A serine in a short acidic loop marks this site on a FlgD Ig-like domain-containing protein from Streptomyces. Neighbouring strands add a mix of polar and nonpolar side chains, and the binder is a 117-residue nanobody. Every structure and binding outcome here comes from prediction, and none has been measured.

Target sequence: MALDTRNDYEPDEKPSFRMRATNTSSTHCKADFGPKAAVLTIQNDSAEVVWSSKDCPRPGQDLVLNVPAKSAISHTVEWDRTRSEPKCATPPAGRVPAGTYLVELRFPGEPVKPQSFVLKKG

Starting binder: EVQLVESGGGLVQPGGSLRLSCVGSGRLDSSFSVGWYRQAPGQEPEFLARIISDGRIKYADSVKGRFTISRDLAKSTVYLQMDYLKPEDTAVYYCNAISFLVAVNAWGQGTQVTVSS

A model of the two together, with the target as the first chain:
């Protein structure tokens, strides 16, 4: 499992995070990209979590995909630059400020290298 | 990869002091933001203090005036000085280091602090 994003984003762009699952075996396997199984978390330069895919997932929104033998698939999540709170609590209004952010993916079975990105100032 | 080791925990009486150390196996240079958290059994982790890579220092309201964070770049070490300790400060204390330059978010294994008579 790997995580990709661009180095920076202009103010009118939504950051996107591509999760890639690779199957090196000779049989097909399944990858769960659902928000409870593949948890994305974004932190600001003060190490505060501003958004997480687990905070307000839609109920029953599983995304289990088949990965053919010796192949790879990906799933991309876009972020609208707004904060989230656990259990769908109301977050602070407005978009997060320009600055440097770290995105992490927690996925069962193996560590995934985090990625940093910059939200440019308008 | 950076690995963090906390030390300095132990048993202390109420009103006492402890200094925790967080040592990085790699160089914890100025690109790292380093902070301290604690977790008591059955509770959520609590942020305590952080030195940001740009030099800013932040404290949780619950520890302002009692805890002081400091950094020795030459020794790759960050300290948490804890004064006027209370039984409520009993927890496992964790060090966290983040660098956006090399995209690292590292945690130590924790050190136990117990405040009891």
């Amino acid at each position: 499992m790997a995580l990709d994003t661009r180095n920076d984003y202009e103010p009118d762009e939504k950051p996107s995070f591509r999760m890639r699952a690779t199957n090196t075996s000779s049989t097909h396997c399944k990858a769960d990209f659902g928000p409870k199984a593949a948890v994305l978390t974004i932190q600001n330069d003060s190490a505060e979590v501003v958004w997480s895919s687990k905070d307000c997932p839609r109920p029953g929104q599983d995304l289990v995909l088949n990965v053919p033998a010796k192949s790879a698939i990906s799933h991309t999540v876009e972020w609208d630059r707004t904060r989230s709170e656990p259990k769908c609590a109301t977050p602070p209004a407005g978009r997060v400020p320009a600055g440097t952010y770290l995105v992490e993916l927690r996925f069962p079975g193996e560590p995934v290298k985090p990625q940093s990105f910059v939200l440019k100032k308008g | 990869e950076v690995q963090l080791v906390e030390s300095g925990g132990g048993l202390v009486q109420p009103g006492g002091s402890l200094r925790l150390s967080c040592v990085g196996s790699g160089r914890l240079d100025s690109s790292f933001s380093v902070g301290w958290y604690r977790q008591a059994p059955g509770q959520e982790p609590e942020f305590l203090a952080r030195i940001i890579s740009d030099g800013r220092i932040k404290y949780a309201d619950s520890v302002k005036g009692r805890f002081t964070i400091s950094r020795d770049l030459a020794k790759s070490t960050v300290y948490l000085q804890m004064d006027y300790l209370k039984p409520e400060d009993t927890a496992v204390y964790y060090c966290n280091a983040i660098s956006f330059l090399v995209a690292v978010n590292a945690w130590g294994q924790g050190t136990q602090v117990t405040v009891s008579s």

The serine is target Ser46, in the loop running from Asn44 to Glu48. The binder's CDR2 meets this loop, while its CDR3 also reaches across the strands. Each candidate is made by editing the best binder so far, the incumbent, and is compared with it.

Is R50T likely to hurt the interaction, given that binder Arg50 in CDR2 rests against target Ala47? Yes, it is predicted to hurt. The candidate cannot be placed reliably on the target, so its contacts are unknown. Threonine may lack the reach or the positive charge that suits this acidic loop.

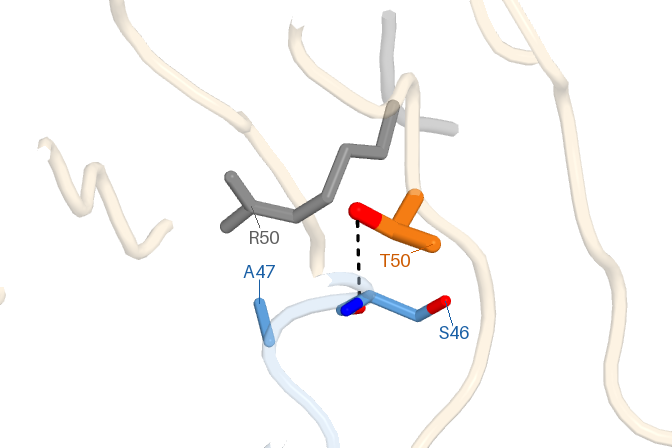
R50T is shown near target Ser46 and Ala47, with the old side chain gray, the new one orange and target residues blue. Each close-up shows one of several predicted models, with close polar atoms joined by dashes; a bond that most other predictions lack is treated as absent in the text.

Do S33R, K58N and V104F together loosen the binder's hold? Binder Ser33 in CDR1 has no steady contact, Lys58 in CDR2 hydrogen-bonds to target Ser46, and binder Val104 in CDR3 grazes target Leu102. Yes, the modelled hold is reduced, and no dependable pose emerges. Losing the lysine's bond could matter, but the edits cannot be separated.

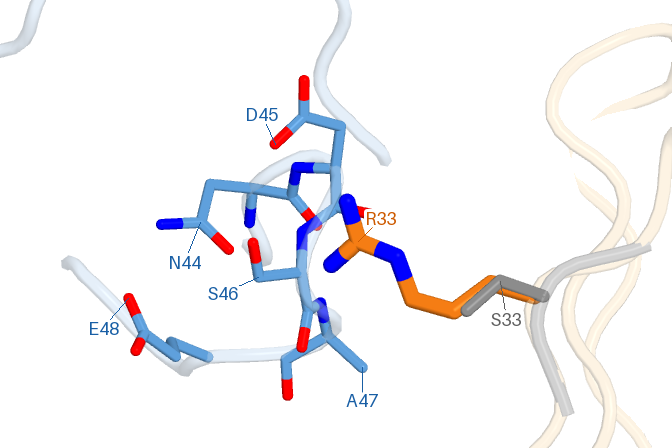
S33R is shown by the target loop from Asn44 to Glu48.

What would you anticipate from R50W with K58N, which replace the CDR2 side chains touching target Ala47 and Ser46? A decline in predicted binding, with the binder's position left uncertain. Both edits remove positive charge near an acidic loop, and tryptophan may also be hard to accommodate.

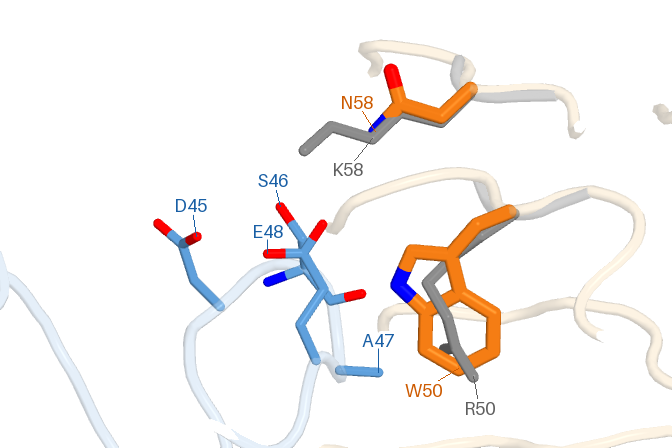
R50W and K58N are shown with target Asp45, Ser46, Ala47 and Glu48.

What does I52A do to target engagement, when binder Ile52 in CDR2 lies against target Ser46? Engagement is predicted to weaken. No trustworthy complex is available, but alanine is plausibly too short to keep the close fit against the serine.

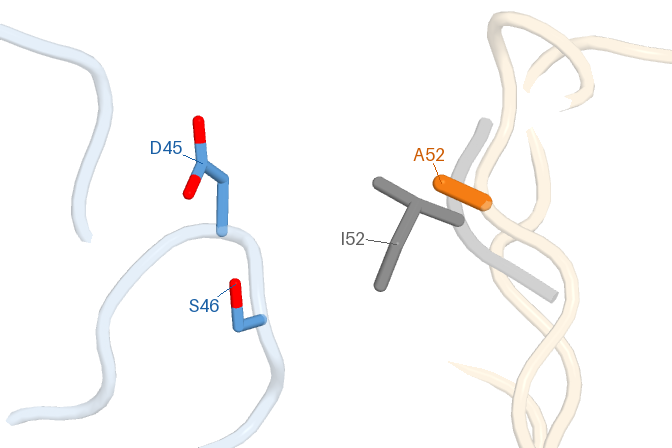
I52A is shown beside target Asp45 and Ser46.

Is N105S likely to hurt, where binder Asn105 in CDR3 hydrogen-bonds to target Gln43 and Glu104? Yes, the computed interaction suffers, and the pose is unresolved. An asparagine amide can donate and accept hydrogen bonds at once, and the shorter serine probably cannot span the same partners.

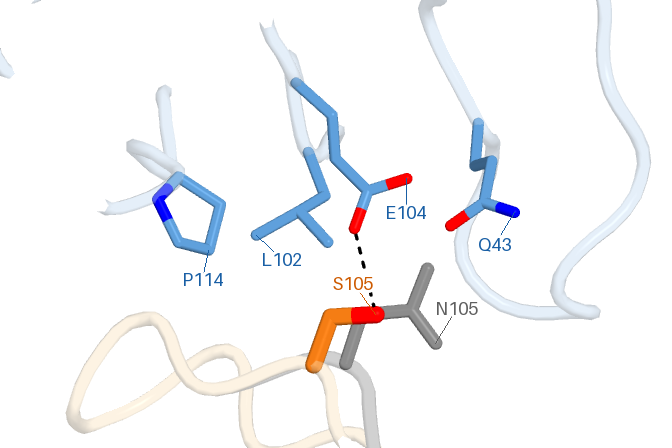
N105S is shown with target Gln43, Leu102, Glu104 and Pro114.

Does pairing V102I with N105T reduce the hold? In CDR3, binder Val102 only brushes target Lys113, while binder Asn105 bonds to target Gln43 and Glu104. Yes, the expected hold is weaker, with no reliable placement. Loss of the amide is the likelier cause, given the serine result, though V102I may contribute.

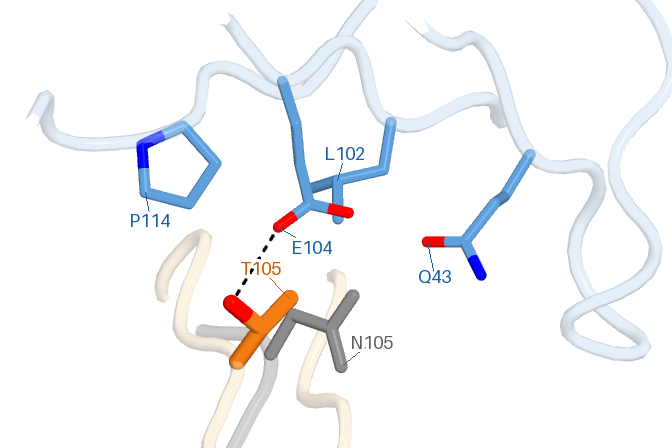
N105T is shown near target Gln43, Leu102 and Glu104.

If you tried R50Q, I98L and V102A, what would you expect? Binder Arg50 and the CDR3 residue Ile98 both touch target Ala47, and binder Val102 skims target Lys113. Predicted binding declines, and the new contacts cannot be read. Removing the arginine may be enough to explain this, so the candidate says little about the other edits.

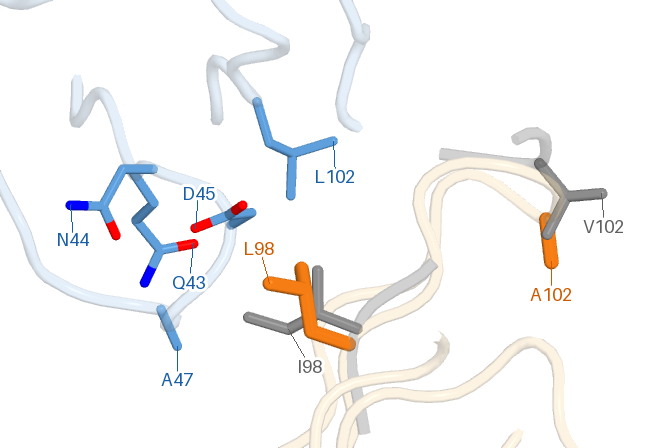
I98L and V102A are shown with target Gln43, Asp45, Ala47 and Leu102.

How do F100Q, V104I and N105R affect engagement? Binder Phe100 in CDR3 contacts target Asn44, Asp45, Thr100, Tyr101, Leu102 and Ser116, with a backbone hydrogen bond to the last. Binder Val104 grazes target Leu102, and binder Asn105 bonds to target Gln43 and Glu104. Computed engagement is weaker, without a settled pose. The missing asparagine is again a suspect, although no edit is isolated.

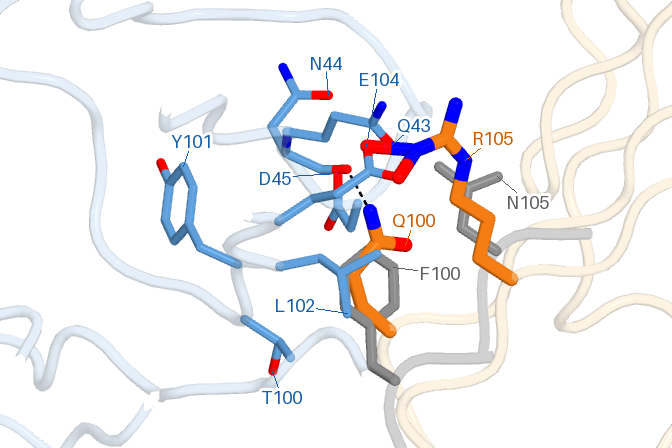
F100Q and N105R are shown with target Gln43, Asp45, Tyr101 and Glu104.

Are R50N and F100I likely to hurt, replacing the binder's arginine at target Ala47 and its phenylalanine between the target's loop and strands? Yes, they are predicted to hurt, and the docking is uncertain. Since replacing Arg50 alone already does harm, the decline cannot be pinned on the lost ring.

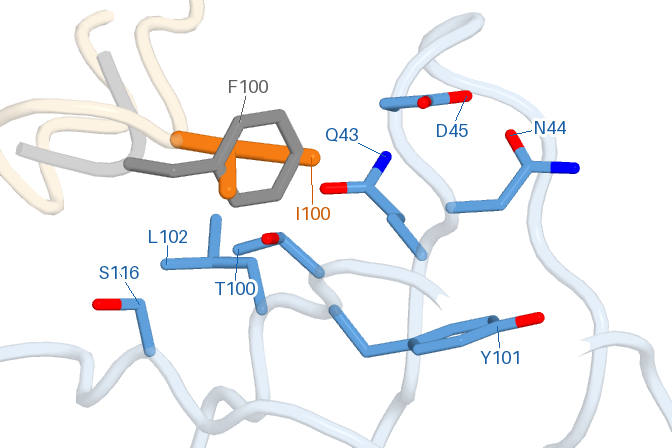
F100I is shown among target Asp45, Thr100, Tyr101, Leu102 and Ser116.

Does A103F loosen the hold, given that binder Ala103 in CDR3 sits against target Gln115? Yes, the modelled hold is reduced. There is no dependable structure to inspect, but a phenyl ring may not fit where a methyl group lies close to the strand.

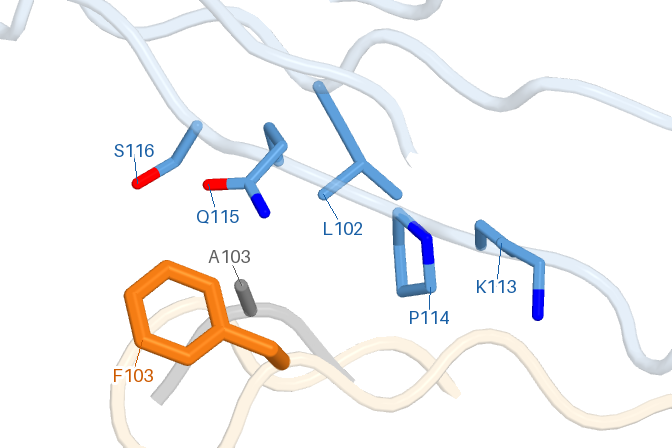
A103F is shown near target Pro114, Gln115 and Ser116.

What would you anticipate from F100A with L101K in CDR3? Binder Phe100 spreads across the target's loop and strands, whereas binder Leu101 has no steady partner. Predicted binding improves, and this candidate becomes the incumbent. Binder Ala100 still touches target Thr100 and Tyr101 and keeps the backbone bond to target Ser116, while binder Lys101 brushes target Thr100 and Ser116. Binder Arg56 trades its salt bridge with target Asp45 for a hydrogen bond to target Ser46. The ring is dispensable in this pairing, perhaps because the backbone bond does not need it, though either edit could supply the gain.

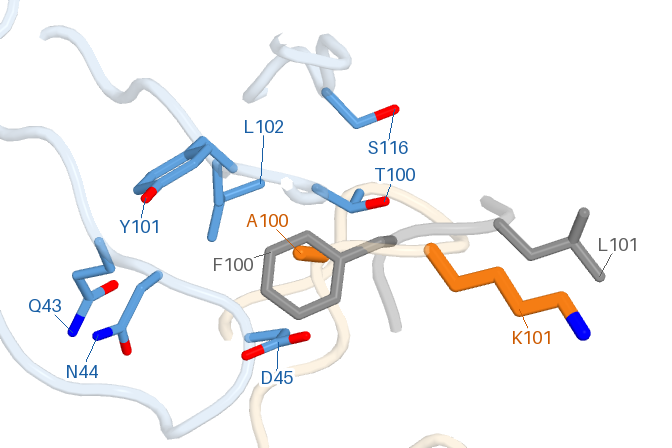
F100A and L101K are shown with target Asp45, Thr100, Tyr101 and Ser116.

What follows for engagement from R50M and I98G, at binder positions that both touch target Ala47? Predicted engagement is far weaker, and the binder finds no convincing position. Methionine drops the charge, while glycine removes a side chain and makes the backbone more flexible, so together they may leave the target loop poorly supported.

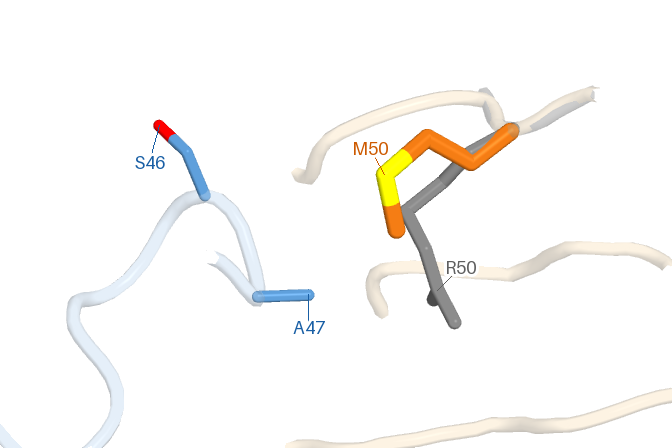
R50M is shown beside target Ser46 and Ala47.

Is I98F likely to hurt, enlarging the binder side chain that rests on target Ala47? No, it is predicted to help greatly, and the edit is carried forward. Binder Phe98 keeps that contact and also reaches target Gln43, Asp45 and Leu102, while binder Ala100 gains contact with target Asp45. The broad ring probably fills space between loop and strands that isoleucine leaves open. As the only edit, it earns the credit.

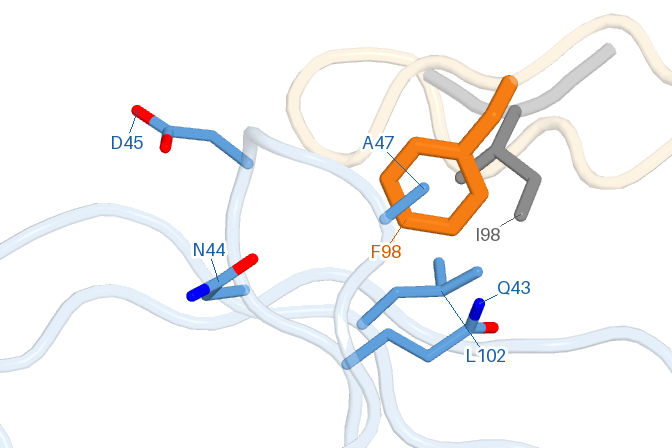
I98F is shown with target Gln43, Asn44, Asp45, Ala47 and Leu102.

Do I52H, A100N and A103W reduce the hold? Binder Ile52 meets target Ser46, binder Ala100 meets target Asp45, Thr100, Tyr101 and Ser116, and binder Ala103 meets target Gln115. Yes, the computed hold is greatly reduced, with no credible pose. Crowding by tryptophan would agree with the A103F result, but the two polar replacements could also cost something.

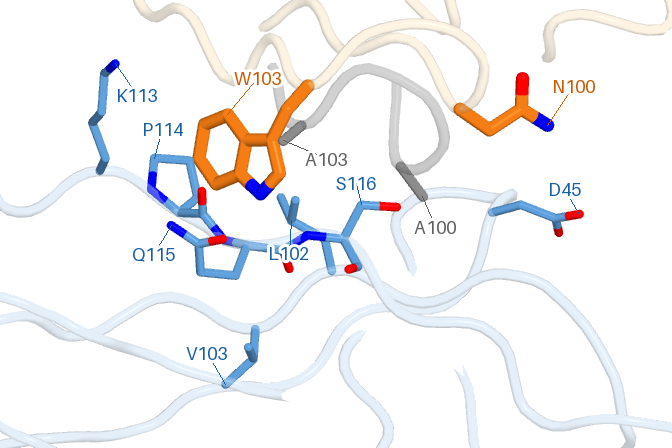
A100N and A103W are shown with target Asp45, Leu102, Gln115 and Ser116.

If you tried S33V, I52L and V102I, what would you expect? Binder Ser33 now grazes target Ala47, binder Ile52 lies against target Ser46, and binder Val102 has no steady contact. Predicted binding improves, and all three edits enter the incumbent. Binder Val33 and Leu52 both nestle against target Ser46, while binder Ile102 stays without a partner. Binder Phe98 adds contact with target Asn44, and binder Arg56 loses its hydrogen bond to the serine. A snugger fit around that serine may explain the gain, though no single edit can claim it.

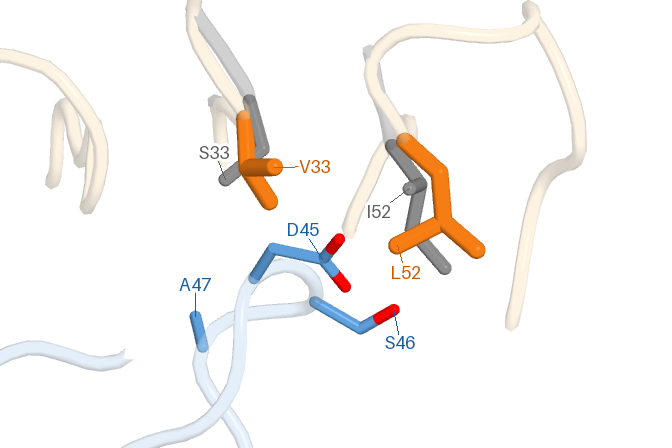
S33V and I52L are shown with target Asp45, Ser46 and Ala47.

What do D29F, S31T and V104I do to engagement? Binder Asp29 and Ser31 in CDR1 make no lasting contact, and binder Val104 only skims target Leu102. Predicted engagement is about the same, so the incumbent stays. The new side chains remain just as peripheral, which probably explains the tolerance, although binder Phe98 loses contact with target Asn44.

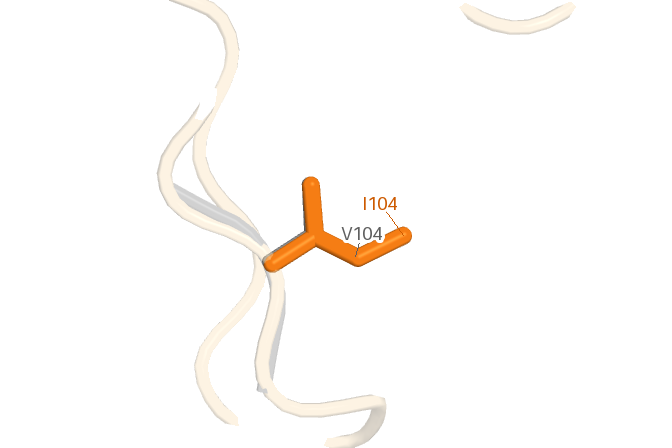
V104I is shown with no target residue close enough to be drawn.

Are R50K and K101L likely to hurt? Binder Arg50 now lightly touches target Ser46, Ala47 and Glu48, while binder Lys101 rests on target Thr100 and makes a backbone hydrogen bond to target Ser116. No, the predicted interaction stays about the same, and the incumbent is kept. Binder Lys50 hydrogen-bonds to the backbone of target Ser46, but binder Leu101 only brushes target Thr100 and Ser116, and binder Lys58 loses a salt bridge with target Glu48. Gains and losses may cancel, with lysine preserving a useful charge at position 50.

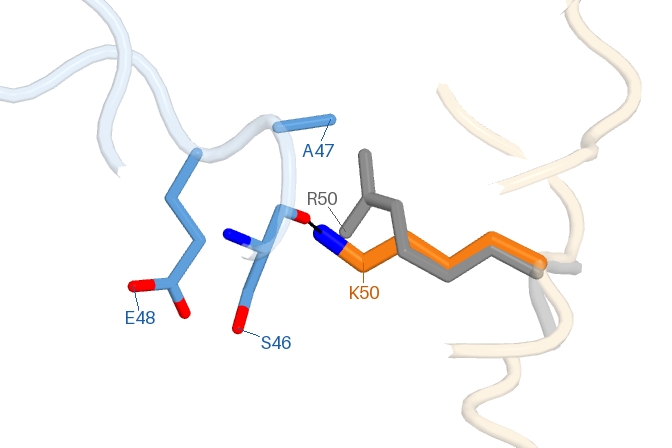
R50K is shown near target Ser46, Ala47 and Glu48.

The best design overall carries S33V, I52L, I98F, F100A, L101K and V102I. It is predicted to bind far better than the starting binder, and its interface is modelled with confidence.

Final binder: EVQLVESGGGLVQPGGSLRLSCVGSGRLDSSFVVGWYRQAPGQEPEFLARILSDGRIKYADSVKGRFTISRDLAKSTVYLQMDYLKPEDTAVYYCNAFSAKIAVNAWGQGTQVTVSS

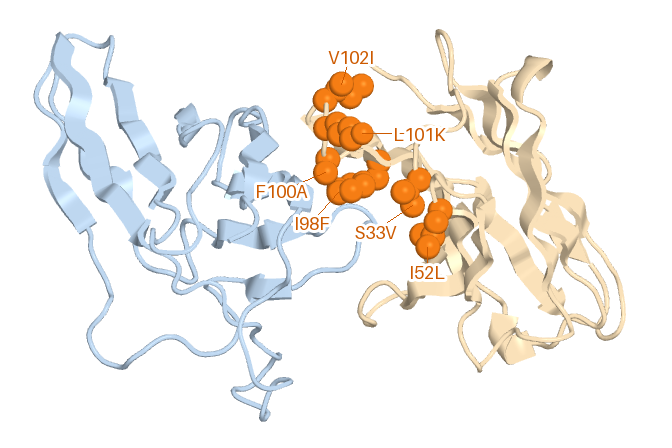
The final complex is shown with the target pale blue, the binder pale orange and the side chains that differ from the start as orange spheres.

The predictions favor a binder that fits closely around the target's acidic loop and lays CDR3 along the adjacent strands. The clearest preference is for phenylalanine at binder position 98, spanning target Gln43, Asn44, Asp45, Ala47 and Leu102. Binder Asn105 supplies an amide for target Gln43 and Glu104, and the small binder Ala103 suits target Pro114 and Gln115. Binder Ala100 and Lys101, favored as a pair, make backbone hydrogen bonds to target Ser116.

At the loop, the predictions favor aliphatic side chains at binder positions 33 and 52 against target Ser46, although the evidence for Val33 comes from a combined edit. Positive charge appears useful at binder position 50, and binder Lys58 pairs with target Glu48. The changes to avoid are uncharged replacements for binder Arg50, trimming position 52 to alanine, a bulky ring at 103 and loss of the asparagine at 105.